The target is the terminase small subunit.

Target sequence: MKISDNDKQVIKERKRLLEIYKDIPEDKLKVAEGLIIQAARLRIMLDYMWKDIQENGEYAMFQQTDKAPPYERERPVARLYTTRDQSYQRVIKQLSDLLPKENKEEDNKKRRTSSDLL

Starting nanobody, numbered sequentially along the chain: QVQLQESGGGLVQAGGSLRLSCTYSGQDSSFNTMGWFRQAPGKERETVATIFPSSGRTQYADAVKGRFTISRDNAKDTVYLEMNSLKPEDTAVYYCASGDGLDDPSLFYNWGQGTQVTVSS

Predicted structure:
Amino acid sequence: MKISDNDKQVIKERKRLLEIYKDIPEDKLKVAEGLIIQAARLRIMLDYMWKDIQENGEYAMFQQTDKAPPYERERPVARLYTTRDQSYQRVIKQLSDLLPKENKEEDNKKRRTSSDLL
Amino acid sequence: QVQLQESGGGLVQAGGSLRLSCTYSGQDSSFNTMGWFRQAPGKERETVATIFPSSGRTQYADAVKGRFTISRDNAKDTVYLEMNSLKPEDTAVYYCASGDGLDDPSLFYNWGQGTQVTVSS
């Protein structure tokens, strides 16, 4: 499976994330840009893997010999989905840490929060 | 789908000023960032300045800070680059682009044709 930064869904996700972060302090925004690029790739990669899993299942039949009964074996895409989702959650956590935390009501009406990420 | 048209380039003496304009149009003009990039002969394309048209927030390359100003007129779908205190090393083809990045040219995917700026000593 190959994901390009020019993929339309990757562009759409990068656009969505950059819109959330565009008003944070400049030094944090440069850091966030790198995380945004990676988050967009991972989100779309996970979506494609999920579609493959839904269409083809988590298991494939494996037969050690022609005379042995086949046995189900976990497909690599199913295992990779789990590890890529963990990577995605770590990236989202790092992005969340770059947003202002909720505190007093008076100053938060215009700010983006971590709840906007998902 | 987004079309970008640059104008305002030309020949100017060192220390002079020039204003570039970039008008954008198209059916899908949704993007977070627009900017100006330049390419001198034999060099890679480099970032000059970018802007978020929605908020007006700007980013500048170190080489142009204090001399160049990027601005927007959302009513005219236009972004400007005001270039002051021009130096011969500012000589390049200047490109307008739009995309969804801060300043990395690879994150910009709509590009204009370019306009030549030449600064004589």
């Amino acid at each position: 499976m190959k994901i390009s930064d020019n993929d339309k869904q990757v562009i759409k996700e990068r656009k969505r994330l950059l819109e959330i972060y565009k008003d944070i302090p400049e030094d944090k925004l440069k850091v966030a840009e790198g995380l945004i690029i990676q988050a967009a790739r991972l989100r779309i990669m996970l979506d494609y893997m999920w579609k493959d899993i839904q269409e083809n299942g988590e298991y494939a039949m494996f037969q050690q010999t022609d005379k042995a009964p086949p046995y189900e074996r976990e497909r690599p895409v199913a295992r990779l989905y789990t590890t890529r989702d963990q990577s995605y959650q770590r990236v989202i956590k790092q992005l969340s840490d770059l947003l202002p935390k909720e505190n007093k009501e008076e100053d938060n009406k215009k700010r983006r929060t971590s709840s906007d990420l998902l | 789908q987004v079309q970008l048209q640059e104008s305002g380039g030309g020949l100017v003496q060192a220390g002079g000023s020039l204003r570039l304009s970039c008008t954008y149009s198209g059916q899908d003009s949704s993007f977070n960032t627009m900017g100006w990039f330049r390419q001198a002969p034999g060099k890679e394309r480099e970032t000059v300045a970018t802007i978020f048209p929605s908020s007006g927030r700007t980013q500048y390359a170190d080489a142009v800070k204090g001399r160049f100003t990027i601005s927007r007129d959302n009513a005219k779908d236009t972004v400007y680059l005001e270039m002051n205190s021009l130096k011969p090393e500012d000589t390049a083809v200047y490109y307008c682009a739009s995309g969804d990045g801060l300043d990395d040219p690879s994150l910009f995917y709509n590009w204009g044709q370019g306009t030549q700026v030449t600064v004589s000593s």

All structures and outcomes here are computed rather than measured, with each effect resting on how a predicted interface is rated.

## Positions 33 and 103

What does T33I+D103W do to the starting design?

Predicted affinity is lower. In the starting binder, Thr33 in CDR1 only grazes target Leu18, while Asp103 in CDR3 sits near the like charge of target Glu33. Tryptophan removes that charge, but the mutant has no reliable pose to show which edit costs it.

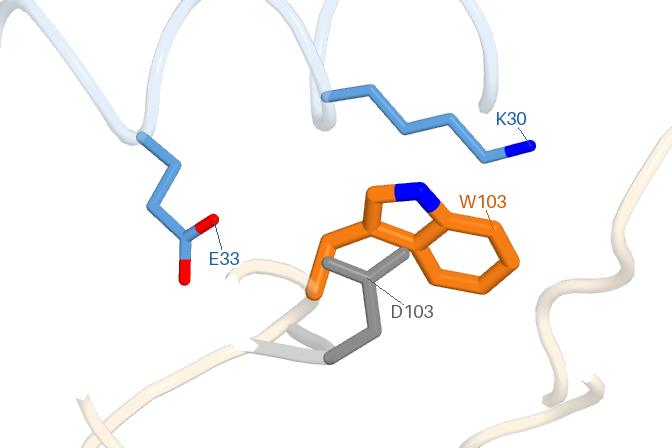
D103W is shown by target Lys30 and Glu33, with the old side chain gray, the new one orange and target residues blue. The close-ups each come from a single predicted structure, whose polar contacts are dashed; some don't hold up in repeat predictions, and the text doesn't count them.

## Positions 101 and 109

How does G101L+Y109R fare?

The modelled interaction gets much weaker. In CDR3, Gly101 lies lightly against target Leu18 and Glu33, and Tyr109 packs on target Ile11. Leucine may crowd the loop, and arginine is a poor match for a hydrophobic partner, though no dependable pose confirms either idea.

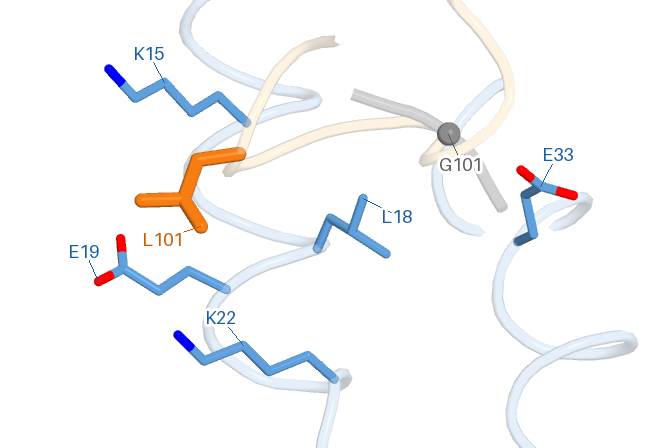
G101L is laid onto the earlier pose, near target Lys15, Leu18 and Glu33.

## Positions 57 and 100

What follows from R57Y+D100L?

It underperforms badly in silico, and its placement is uncertain. Arg57 in CDR2 hydrogen-bonds to the backbone of target Lys22, Asp23 and Ile24, a pattern tyrosine is unlikely to reproduce. Leucine also removes the charge of CDR3 Asp100, which lies against the target's positive Arg14 and Lys15.

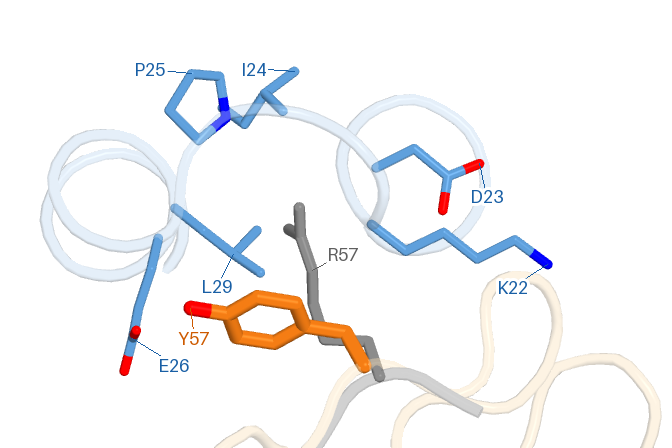
R57Y is laid onto the earlier pose, near target Lys22, Asp23 and Ile24.

## Positions 33 and 104

And T33I+D104N?

Predicted affinity is far lower, with no trustworthy pose. The binder's Thr33 hardly meets the target and its CDR3 Asp104 has no steady partner, so contacts do not explain the drop. T33I has now appeared in two losses, which casts suspicion on it without isolating it.

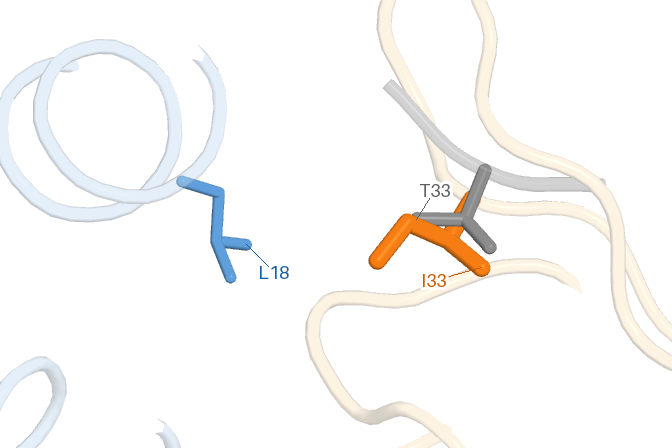
T33I is shown beside target Leu18.

## Positions 33 and 109

How does the binder take T33P+Y109W?

The mutant falls far behind the starting design in silico and finds no clear pose. Proline removes a backbone hydrogen-bond donor at binder position 33 and may distort the end of CDR1. Tryptophan puts a larger ring where Tyr109 meets target Ile11. Either could be responsible.

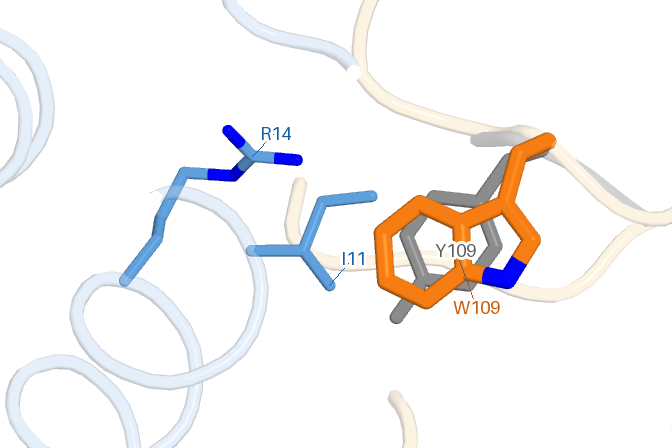
Y109W is laid onto the earlier pose, near target Ile11 and Arg14.

## Positions 31 and 107

What comes of F31M+L107R?

A much weaker modelled interaction results, without a settled pose. Phe31 in CDR1 has no steady target contact, though it may support its loop. Leu107 in CDR3 packs on target Arg14, Glu33 and Ile37, where arginine would bring a positive charge close to another and sacrifice hydrophobic packing.

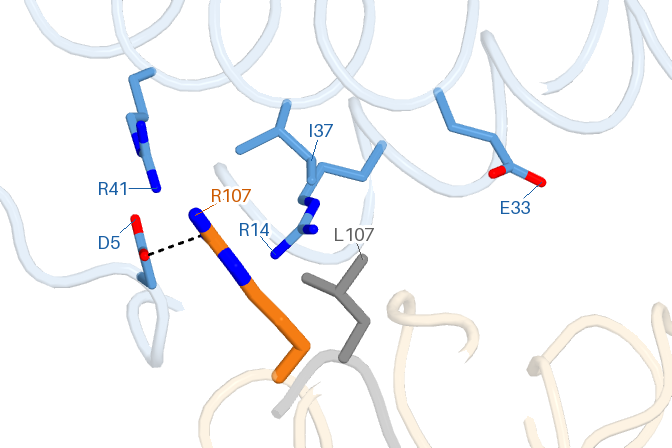
L107R is shown among target Arg14, Glu33, Ile37 and Arg41.

## Positions 103 and 104

What happens with D103W+D104N?

Predicted affinity is higher, and this mutant becomes the running best. Where Asp103 faced a like charge, binder Trp103 packs on target Glu26, Leu29 and Lys30. Both it and Asn104 form backbone hydrogen bonds with target Glu33. Removing two negative charges near this glutamate plausibly lets CDR3 settle against the helix.

Framework Lys65 also gains a salt bridge with target Glu26, while binder Ser30 and Ser54 lose hydrogen bonds. Both edits lost earlier alongside T33I, which adds to the suspicion on that edit, but their separate contributions remain unknown.

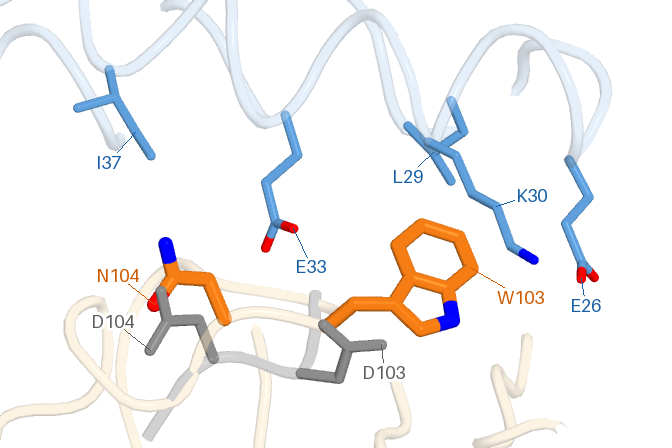
D103W and D104N are shown against target Glu26, Leu29, Lys30, Glu33 and Ile37.

## Positions 30 and 109

What does S30A+Y109F do to the running best?

It makes the modelled interaction much weaker. Each edit removes only a hydroxyl, yet the binder loses both Ser30's light touch on target Lys15 and Tyr109's packing on target Ile11. Binder Asn32 and Phe52 leave target Leu18, while Gln59 and Tyr60 reach target Glu26, suggesting that the whole nanobody shifts.

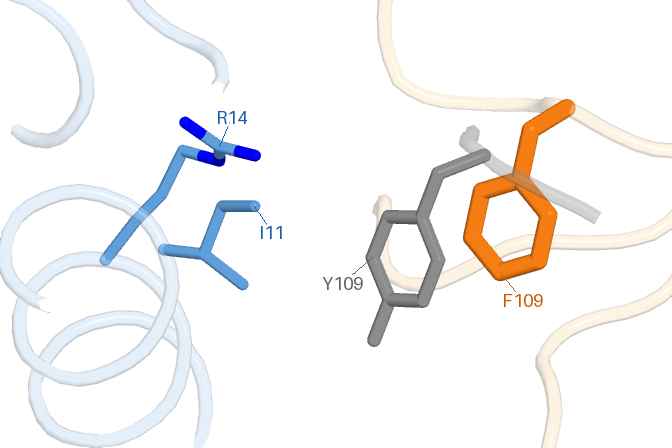
Y109F is shown near target Ile11 and Arg14.

## Positions 29 and 52

Where does S29D+F52N land?

It lands far below the running best in silico. Phe52 in CDR2 packs on target Leu18 and Lys22, whereas the small, polar asparagine holds neither. In CDR1, Asp29 loses serine's faint contact with target Lys15 despite the complementary charge. Losing the ring is a plausible cause, though it is not tested alone.

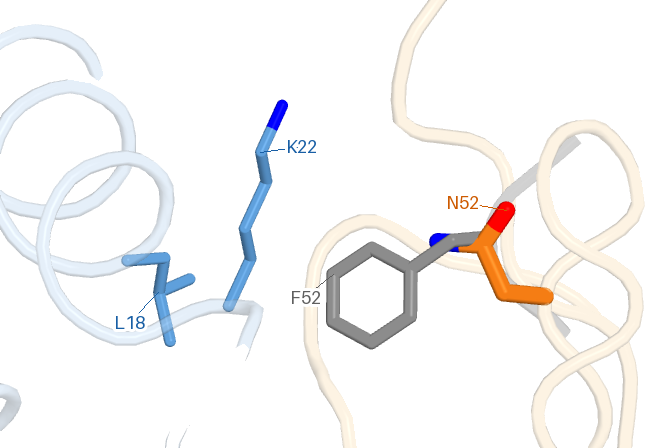
F52N is shown near target Leu18 and Lys22.

## Positions 30 and 101

What is the effect of S30T+G101W?

Predicted affinity is much lower, and no convincing pose emerges. The binder's Ser30 and Gly101 both only brush the target. Threonine is a modest change, but tryptophan, like leucine before it, may demand space or backbone geometry that position 101 cannot offer.

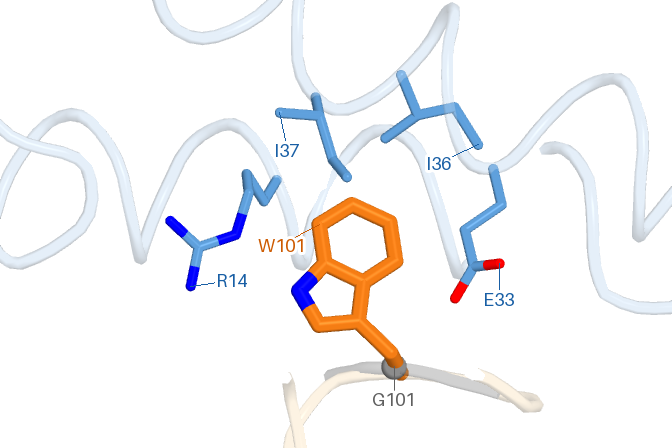
G101W is shown near target Arg14, Glu33, Ile36 and Ile37.

## Positions 29 and 103

How about S29F+W103S?

This mutant underperforms heavily in silico and cannot be placed reliably. Serine is too small to replace binder Trp103's cover over target Glu26, Leu29 and Lys30. Phenylalanine meanwhile adds bulk where binder Ser29 just reaches target Lys15, so the loss could come from either loop.

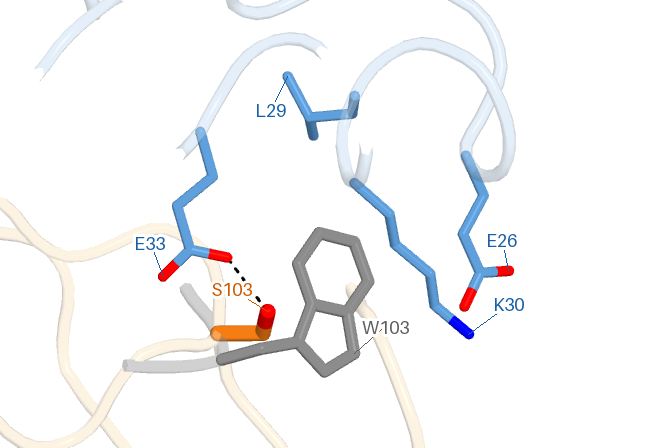
W103S is shown by target Glu26, Leu29, Lys30 and Glu33.

## Positions 100 and 102

What does D100T+L102M bring?

The modelled interaction gets weaker. Binder Thr100 keeps aspartate's packing on target Lys15 and adds packing and a hydrogen bond with target Arg14. Met102 keeps the backbone bond to target Glu33 and the packing on Leu29, but trades target Leu18 for Lys30.

Elsewhere, binder Trp103 leaves target Glu26 and Leu29, and the salt bridge from binder Lys65 breaks. These losses may outweigh the local gains.

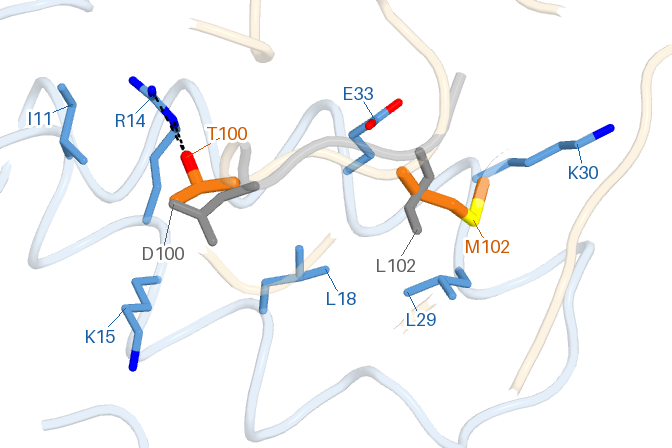
L102M and D100T are shown with target Arg14, Lys15, Leu18, Leu29, Lys30 and Glu33.

## Positions 100 and 109

Where does D100G+Y109A leave the binder?

Its predicted affinity is far lower, and its pose is unresolved. The edits strip away two side chains that pack on the target, Asp100 on Lys15 and Tyr109 on Ile11. Glycine may also loosen CDR3.

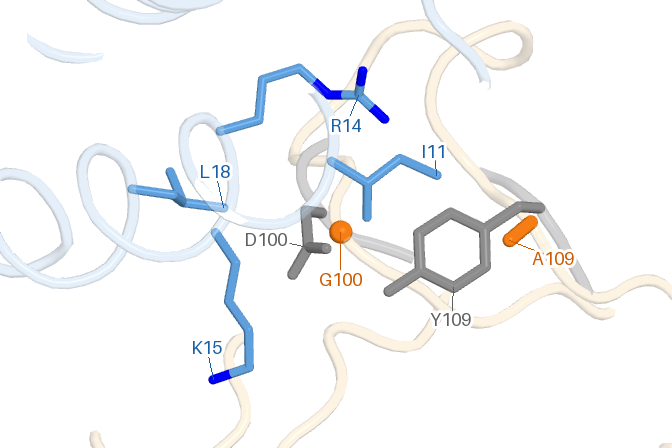
D100G and Y109A are laid onto the earlier pose, near target Ile11, Arg14, Lys15 and Leu18.

## Positions 32 and 107

How does N32S+L107I compare?

It outperforms the running best in silico and takes its place, keeping Trp103 and Asn104. In CDR1, Ser32 gives up asparagine's hydrogen bond to the target Lys15 backbone and its packing on target Leu18. Ile107 retains leucine's packing on target Arg14 and Ile37, and exchanges target Glu33 for Asp5.

Around them, binder Asp100 gains a salt bridge with target Arg14, Ser30 a backbone hydrogen bond with target Lys15, and Asn104 packing on target Ile37. The smaller serine and reshaped hydrophobic side chain may together let the loops seat better.

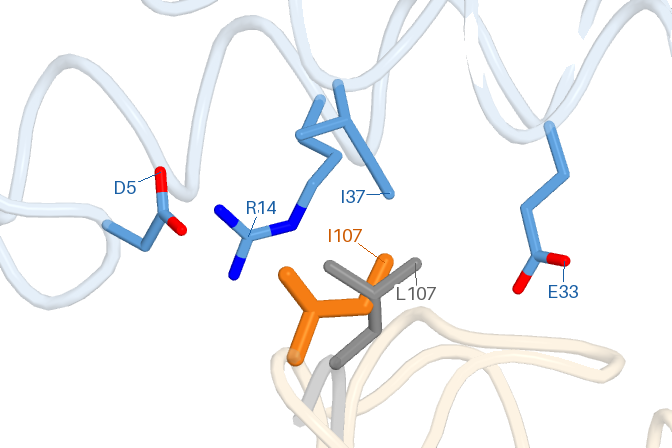
L107I is shown among target Asp5, Arg14, Glu33 and Ile37.

## Positions 103 and 107

What does W103S+I107Y change?

The modelled interaction gets far weaker, leaving no credible pose. Serine removes the binder ring that now spans target Glu26, Leu29, Lys30 and Glu33. Tyrosine may be too large for Ile107's place between target Asp5, Arg14 and Ile37. Both W103S mutants lose heavily, consistent with that ring mattering.

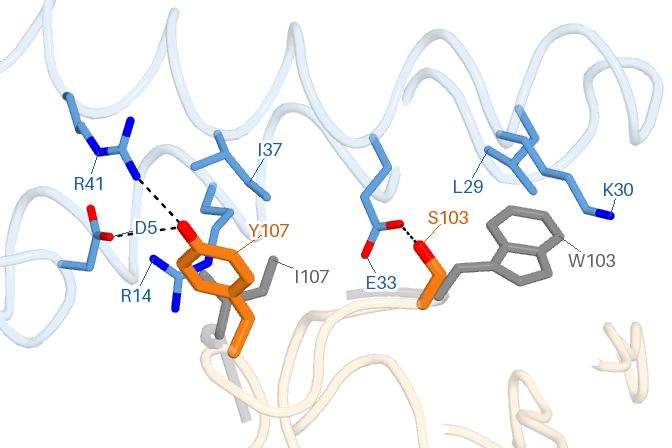
I107Y and W103S are shown with target Asp5, Arg14, Leu29, Lys30, Glu33 and Ile37.

## Positions 101 and 102

How does CDR3 respond to G101P+L102I?

Predicted affinity drops sharply, and the placement is unreliable. Binder Leu102 packs on target Leu18, Leu29 and Glu33, and its backbone hydrogen-bonds to that glutamate. A rigid proline in place of the barely contacting Gly101, followed by an isoleucine branched near the backbone, could bend this stretch out of position.

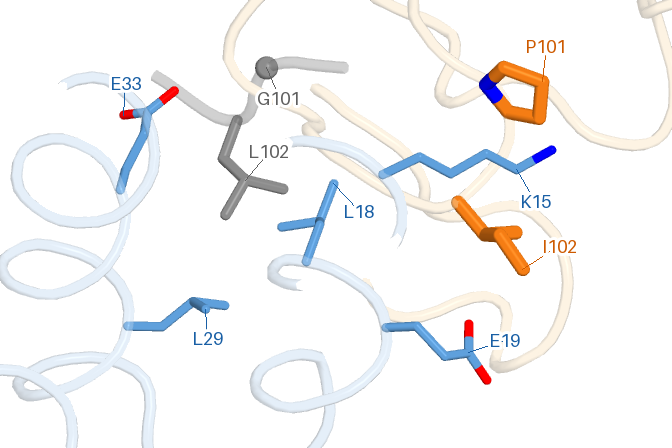
L102I and G101P are laid onto the earlier pose, near target Leu18, Leu29 and Glu33.

## Positions 52 and 104

What results from F52M+N104T?

The mutant underperforms by a wide margin in silico. Binder Thr104 keeps asparagine's contacts with target Glu33 and Ile37 and even adds a hydrogen bond to Glu33. Met52, however, loses the ring's hold on target Leu18 and Lys22. Binder Leu102 also leaves Leu18, and Asp100's salt bridge moves from target Arg14 to Lys15. Hydrophobicity alone may not suffice at position 52.

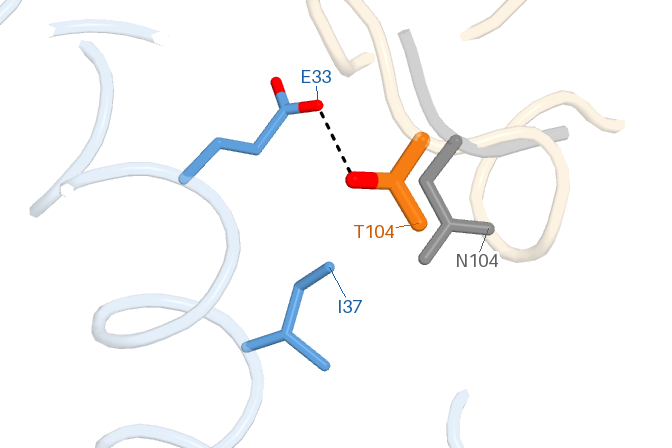
N104T is shown beside target Glu33 and Ile37.

## Positions 101 and 109

What about G101N+Y109L?

Predicted affinity is much lower, with no firm pose. Leucine could in principle replace Tyr109 against target Ile11, but it is shorter and lacks the hydroxyl. Asparagine adds a side chain where Gly101 skims target Glu33. Every mutant altering either binder position has lost heavily, so both may be constrained.

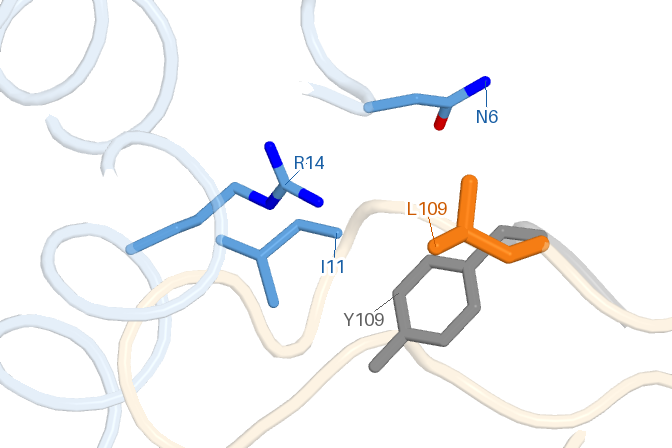
Y109L is laid onto the earlier pose, near target Asn6, Ile11 and Arg14.

## Positions 52 and 54

How does F52Y+S54E turn out?

The modelled interaction gets much weaker. Binder Tyr52 keeps a ring but loses target Leu18 and Lys22, and Glu54 forms no steady contact with that lysine, which Ser54 had grazed. Farther away, binder Ile107 and Tyr109 lose target Asp5 and Ile11. All three replacements of Phe52 lose its packing, suggesting a need for a plain nonpolar ring.

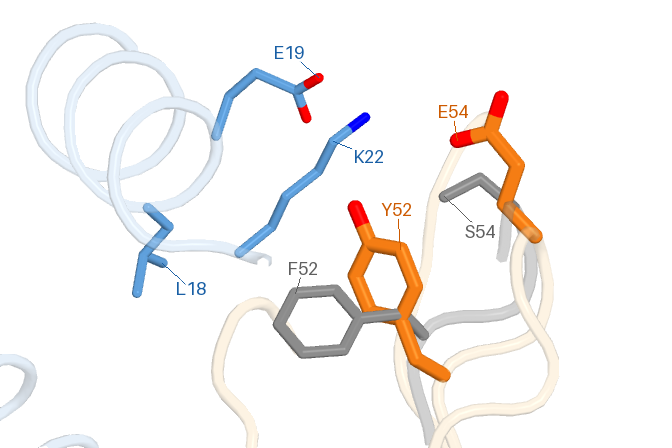
F52Y and S54E are shown near target Leu18, Glu19 and Lys22.

## The overall best

The best design carries N32S+D103W+D104N+L107I. Its predicted affinity is far higher than the starting nanobody's, and its modelled interface is moderately confident.

Final sequence: QVQLQESGGGLVQAGGSLRLSCTYSGQDSSFSTMGWFRQAPGKERETVATIFPSSGRTQYADAVKGRFTISRDNAKDTVYLEMNSLKPEDTAVYYCASGDGLWNPSIFYNWGQGTQVTVSS

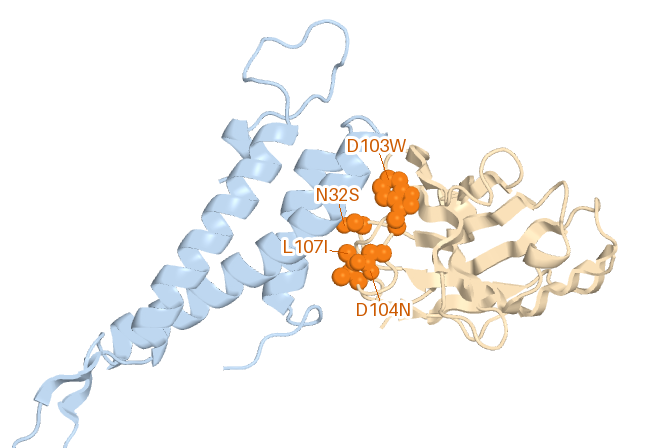
The whole final complex has the target in pale blue and the binder in pale orange, with side chains that differ from the start as orange spheres.

## What this target wants

The predictions favor a CDR3 that lays hydrophobic side chains along the target's helices: Leu102 on target Leu18 and Leu29, a broad Trp103 across target Glu26 to Glu33, a compact Ile107 by target Arg14 and Ile37, and Tyr109 on target Ile11. The backbone of binder positions 102 to 104 hydrogen-bonds with target Glu33, and neutral side chains are favored there.

In CDR2, Phe52 supplies a nonpolar ring against target Leu18 and Lys22, and Arg57 donates hydrogen bonds to the target backbone. Binder Asp100 and Lys65 pair with the opposite charges of target Arg14 and Glu26. In CDR1, a small Ser32 accompanies the best fit, with Ser30's backbone bonding to target Lys15.

The predictions argue against acidic side chains near target Glu33, shrinking Trp103, putting arginine or tyrosine at binder position 107, and replacing Thr33, Phe52, Gly101 or Tyr109. Because every edit comes paired with another, these preferences for single positions remain inferences.